How do you grip a protein surface that mixes exposed backbone, greasy side chains and charges? Backbone wants hydrogen bonds, hydrocarbon wants cover, and a charge resists leaving water unless it finds a partner. This site on a UspA-family nucleotide-binding protein from Halobacteriales presents all three to an 88-residue minibinder. Every complex here is a computed model, and every outcome is a prediction rather than a measurement.

The target: MHVLLGVGGSDLSYQALDETIERAREAGDEVTVAVFDGHETDAGEDEVQERVRERLDETGFEAEIRRLSGDPGSRLVDVAESEGFDRIVLGSGERSTLGKIQLGSIAEFVLLNAQTPVTLIR

The starting binder: GRTVLRTRVRAAGELLTIVVVLERLPNKIILNVTIINEDGTVKAHVEFIGPPKADDEDIKDLMEIALNRFANVDKKLFEKIWEKFRGQ

The predicted pose of the binder on its target:
Amino acid sequence: MHVLLGVGGSDLSYQALDETIERAREAGDEVTVAVFDGHETDAGEDEVQERVRERLDETGFEAEIRRLSGDPGSRLVDVAESEGFDRIVLGSGERSTLGKIQLGSIAEFVLLNAQTPVTLIR
Amino acid sequence: GRTVLRTRVRAAGELLTIVVVLERLPNKIILNVTIINEDGTVKAHVEFIGPPKADDEDIKDLMEIALNRFANVDKKLFEKIWEKFRGQ
């Protein structure tokens, strides 16, 4: 499969990167990592990309890293559909301190608008 | 273990088929929720992958989010779907 993984800088997004690498090694998937500023931390897009590159280097996994400009949700959907990705992957579904599961606006947009299958990793 | 529910419901005036598949693996759970229109086309499909210790409340909450968001299933109808799922 050809997998589009979105990483916005949350701890959960890096956990999703780790899970996606593991699954891709087992299945022989091709992975493209789409980096954006999710606005969940002080880290900007440059720092997110650097951390992704470090994780890929540490694991020896080769993947294309691509920076998204504009609205991340709509860009993820556009890229996945125009370039024929088989799946969009995002880290989402963390429980808040009040015990509520929160998907986040980017994941909700992608789920509502994508024709491409979506996997949420929590 | 694997749990499967296939049921037809009327939600917000639409007749839909709901398919829920839960797989509990040693290192993760995988939950798939598929919503199918009356004409057989897929209205929505979401896959959740979570920790192996996800309890019934985690599964229930994830199902409710998906069914409410993509099928307009209200709380009363959701509780009926959950009882059916739990009985599998």

Each variant is made from the best design so far, called the template, and compared with it. Mutations are always in the binder.

Problem: I49, on the binder's fourth strand, rests against target R23, T119 and I121 and pairs its backbone with L120 and R122. I65, on the binder's first helix, touches target I101 and L103. Is I49F+I65S going to bind worse?

Solution: Yes, far worse in the prediction, which finds no reliable docked arrangement. Phenylalanine may crowd the strand while serine strips hydrophobic cover from the helix, but their effects can't be separated.

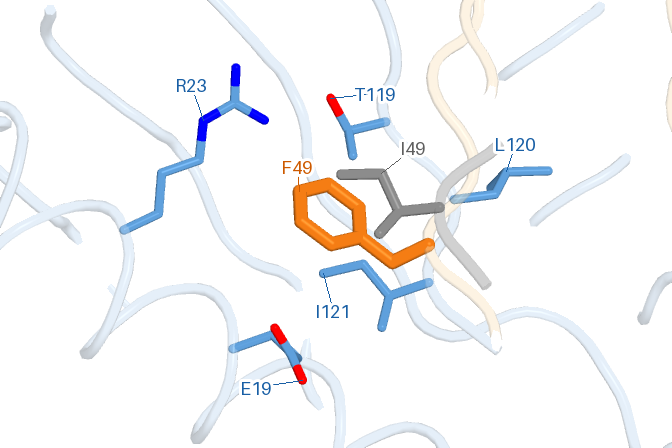
I49F with target E19, R23, T119, L120 and I121, showing the old side chain in gray, the new in orange and the target in blue. In every panel, a dashed line is a polar contact in that particular model; the text follows the consensus of the predictions, so the two can differ.

Problem: On the same strand, E47 forms salt bridges with target R23 and R87 and hydrogen bonds with T119 and the backbone of V118 and L120. Binder helix residue R69 pairs with target E108 and touches L112. Is E47Q+R69H a stronger binder?

Solution: No, it's predicted to be weaker. Q47 keeps the hydrogen bonds and H69 still touches target L112, but their salt bridges vanish, which likely explains the drop.

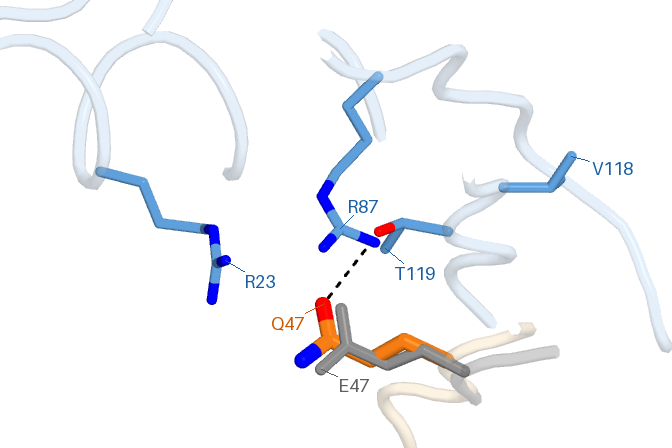
E47Q beside target R23, R87, V118 and T119.

Problem: How does E47Q alone, changing the glutamate that faces the target's arginines, compare with the template?

Solution: It probably underperforms. The strand pairing survives without the bridges to target R23 and R87, suggesting that the negative charge itself matters.

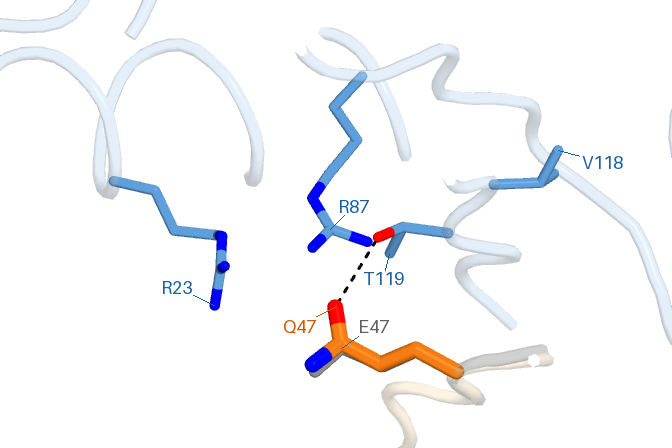
E47Q alone, with target R23, R87, V118 and T119.

Problem: Does E47H, which puts a ring in place of that same salt-bridging glutamate, damage binding?

Solution: It does: predicted binding suffers badly, and the binder's placement becomes uncertain. Histidine is bulky and mostly neutral, so it may supply neither the fit nor the charge.

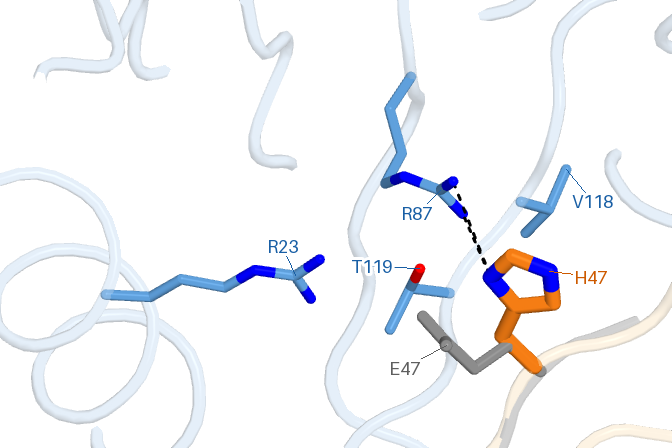
E47H near target R23, R87, V118 and T119.

Problem: Binder helix residue D61 pairs with target R95 and touches I101. Is E47L+D61M, which turns both this acid and the strand glutamate hydrophobic, going to bind worse?

Solution: Yes, it's predicted to be much worse, with no dependable complex to inspect. Plausibly, the target's arginines are left without partners in both places.

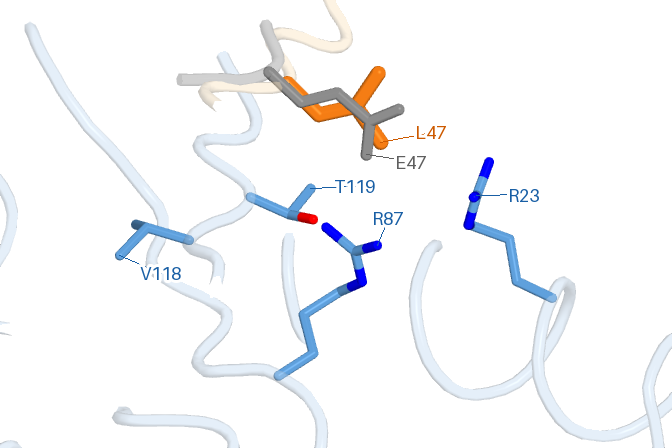
E47L with target R23, R87, V118 and T119.

Problem: E47V+I65L replaces the arginine-facing glutamate and reshapes the side chain lying on target I101 and L103. Is it a stronger binder?

Solution: No, it's modelled as far weaker. L65 keeps its neighbors. V47 still touches target T119 and pairs with L120, but loses the salt bridges and the hydrogen bonds to T119 and V118. That makes valine the likelier culprit, though it isn't tested alone.

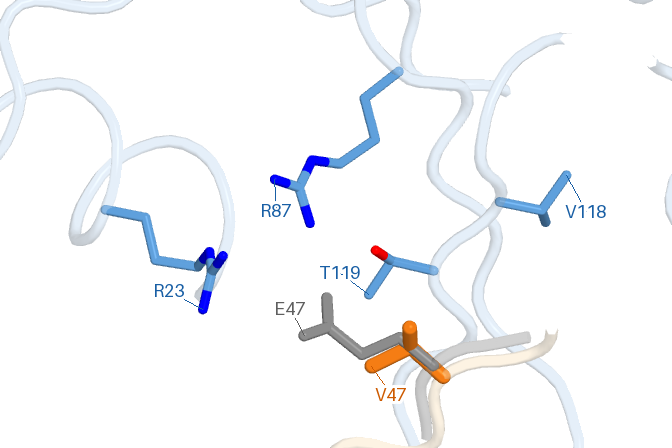
E47V beside target R23, R87, V118 and T119.

Problem: Binder I49 lies against target R23, T119 and I121, and P51, in the binder loop just beyond, leans on target R122. How does I49L+P51T compare with the template?

Solution: It probably falls short. L49 keeps the same partners, while T51 makes no lasting contact. Losing proline's packing or stiffness could be the cost, as could a subtly poorer leucine fit.

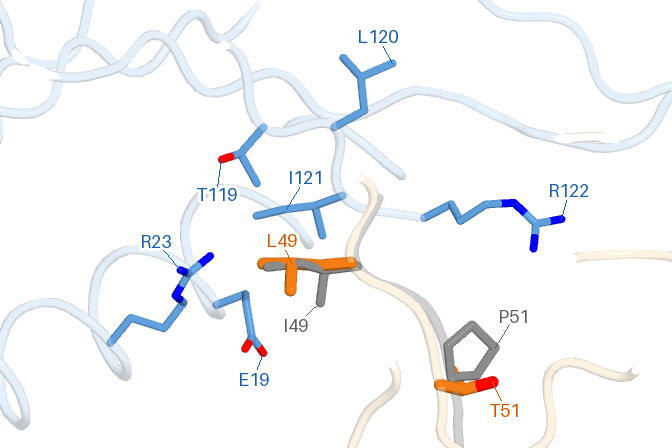
I49L+P51T with target R23, T119, I121 and R122.

Problem: Binder strand residue F48 sits against target L120. Does F48Y damage binding?

Solution: It doesn't; predicted binding is stable. Y48 touches target L120 and R122, and that arginine gains a salt bridge to binder D58 while losing contact with binder L62. These changes may cancel out. The starting design remains the template.

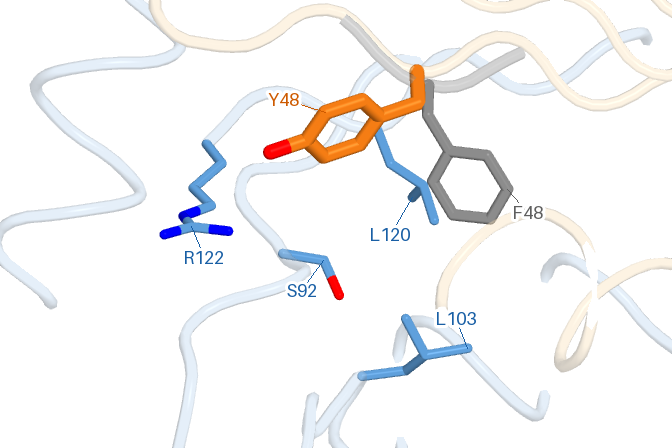
F48Y among target S92, L103, L120 and R122.

Problem: G50, at the end of the binder's fourth strand, only grazes target R122. Is G50D going to bind worse?

Solution: No, it's predicted to bind better. D50 lies against target R122 and forms a salt bridge with it, and binder D58 pairs with the same arginine. The new acid appears to satisfy a charge that glycine could not. G50D joins the template.

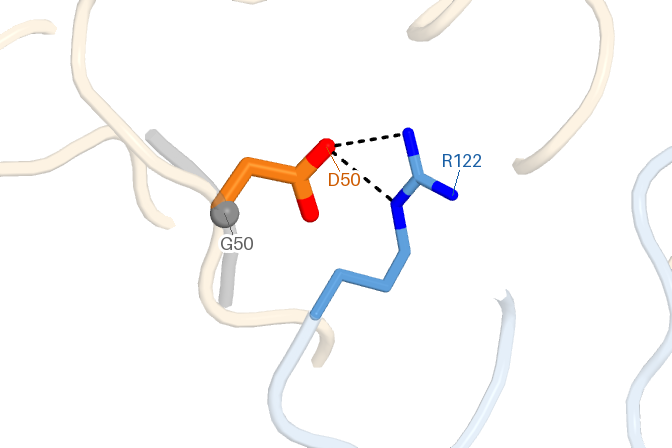
G50D next to target R122.

Problem: Binder L62, on the first helix, touches target I101 and R122, while binder R86, on the second, has no persistent contact. Is L62Q+R86K a stronger binder?

Solution: Yes, stronger in the model. Q62 keeps the contact with target I101 but not R122, and K86 stays off the interface. Glutamine may suit this charged neighborhood better than leucine, but the contacts don't clearly explain the gain. Both mutations carry forward.

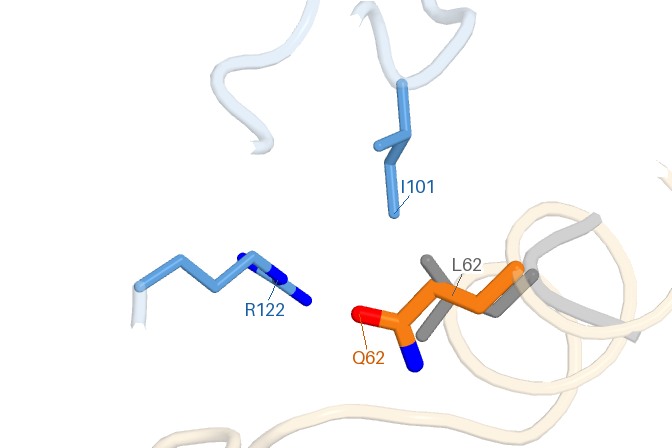
L62Q with target I101 and R122.

Problem: Binder strand residue V46 touches target L111. How does V46L compare with the template?

Solution: It probably outperforms it. Leucine reaches target V118 and L120 as well as L111, likely filling the hydrophobic patch more fully. This becomes the template.

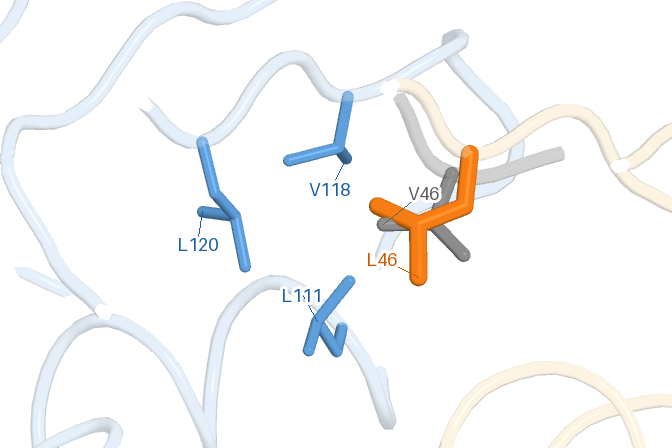
V46L against target L111, V118 and L120.

Problem: L46V+F70K shortens that leucine on target L111, V118 and L120, and replaces a first-helix phenylalanine that also touches L111. Does it damage binding?

Solution: It doesn't; predicted binding improves. V46 touches only target L111, while K70 keeps its L111 contact and hydrogen bonds to the backbone of L111 and A114. Elsewhere, binder D55 pairs with target R95, and binder D61 switches from R95 to target K100.

Since valine is restored, F70K alone separates this variant from the template before V46L, which points to lysine as the source of the gain. Its amine probably caps free carbonyls at the end of a target helix. This variant is the new template.

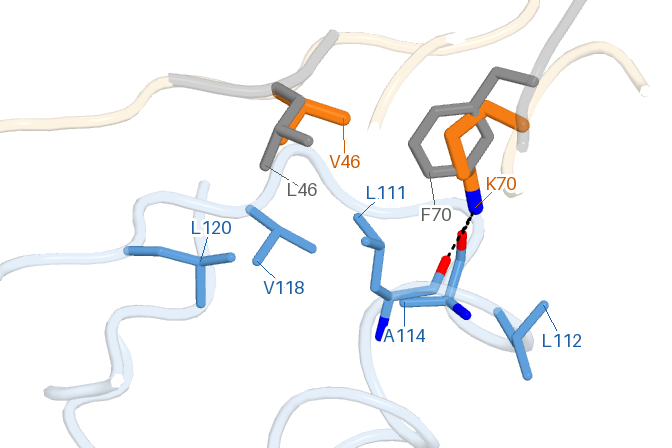
L46V+F70K with target L111, L112, A114, V118 and L120.

Problem: Binder I49 now touches target E19, R23, T119 and I121, and binder loop residue D55 pairs with target R95. Is I49V+D55L going to bind worse?

Solution: No, it's expected to bind about equally. V49 gives up target R23 and T119 but keeps its backbone pairing, and L55 rests on target R95. A new hydrogen bond from binder Q62 to target R122 may offset the losses. The template stays.

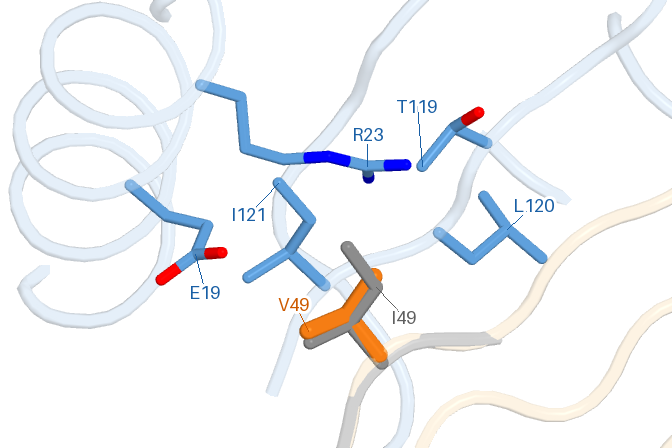
I49V beside target E19, R23, T119, L120 and I121.

Problem: On the binder's first helix, I65 touches target L103, and K70 bonds to the backbone of target L111 and A114. Is I65L+K70H a stronger binder?

Solution: No, it's computed to be weaker. L65 adds contact with target L111, but H70 loses the bond to A114, and binder D61 loses one to the backbone of target I101. Histidine's shorter reach may be responsible, though leucine could contribute.

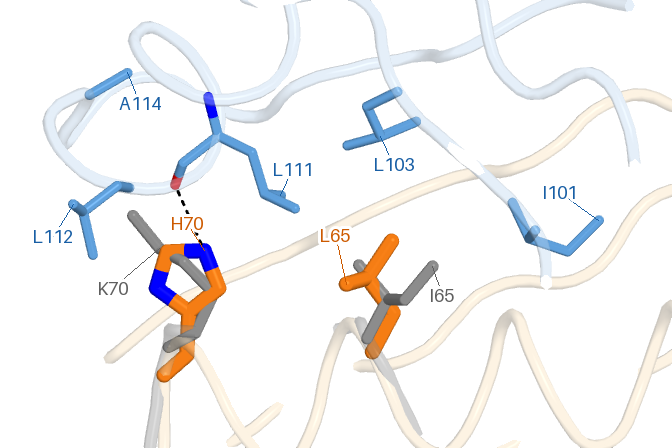
I65L+K70H with target I101, L103, L111, L112 and A114.

Problem: Neither T34, on the binder's third strand, nor K76, on its second helix, holds a contact with the target. How does T34V+K76E compare with the template?

Solution: It probably matches it. Binder Q62 gains a hydrogen bond to target R122, but both new residues remain outside the interface, presumably why little changes. Neither is kept.

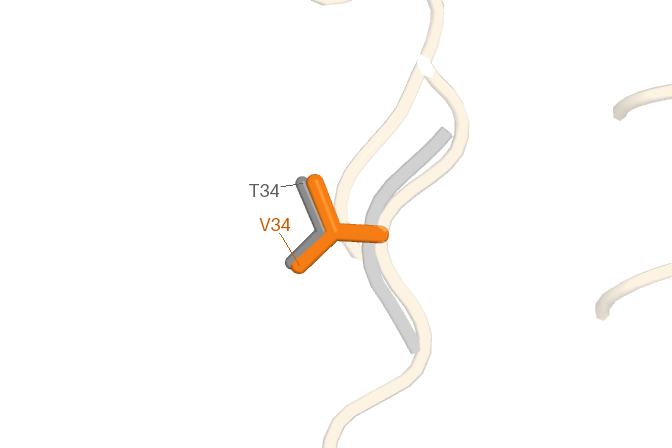
T34V, with no target residue close enough to draw.

Problem: V21, on the binder's second strand, has no regular target partner, while binder D50 pairs with target R122. Does V21I+D50P damage binding?

Solution: It does; predicted binding suffers. I21 remains uninvolved, P50 only brushes target R122, and binder D58 and D61 shed contacts too. The lost charge and proline's constraint on the strand are likely causes, although V21I can't be excluded.

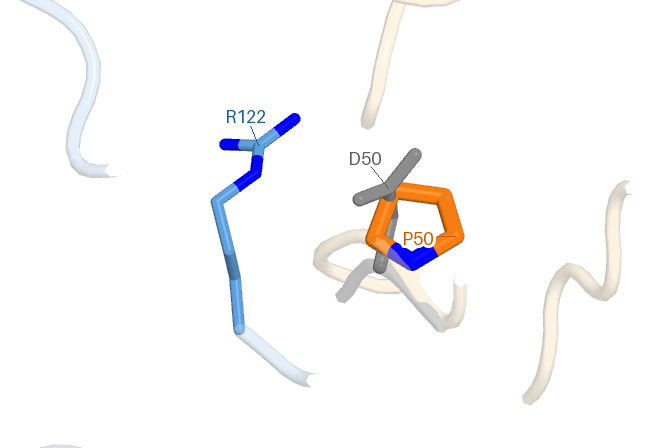
D50P next to target R122.

The best design overall is G50D+L62Q+F70K+R86K, with a confidently modelled interface and far better predicted binding than the start.

Its sequence: GRTVLRTRVRAAGELLTIVVVLERLPNKIILNVTIINEDGTVKAHVEFIDPPKADDEDIKDQMEIALNRKANVDKKLFEKIWEKFKGQ

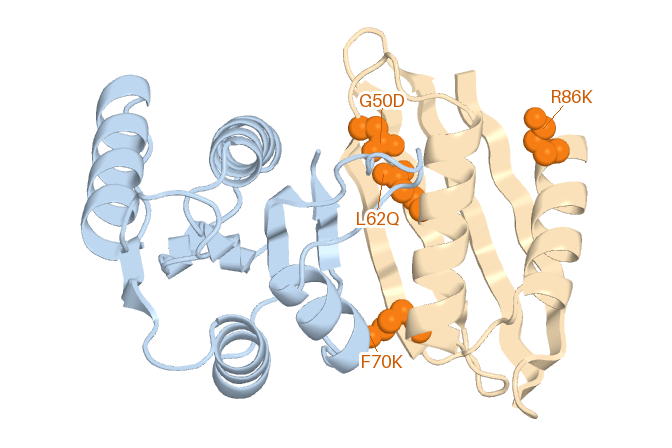
The final complex, with the target pale blue, the binder pale orange and side chains that differ from the start as orange spheres.

The predictions favor a binder strand that pairs with the backbone of target V118, L120 and R122 and carries acids toward the arginines: E47 for target R23 and R87, and D50 for target R122. Hydrophobic side chains at binder positions 46, 48 and 49 supply the packing. Leucine at 46 helps alongside F70 but is untested with K70, and tyrosine is tolerated at 48.

On the binder's first helix, the favored design has acids at 58 and 61 facing target R95, R122 and K100, isoleucine at 65 on target L103, and arginine at 69 opposite target E108. Lysine at 70 reaches the target's backbone, and glutamine at 62 is favored at least in company with R86K.

Above all, the predictions argue against removing the negative charge at binder position 47. Less certainly, because these came in pairs, they discourage phenylalanine or leucine at 49, proline at 50, and replacing the binder's P51, I65 or K70.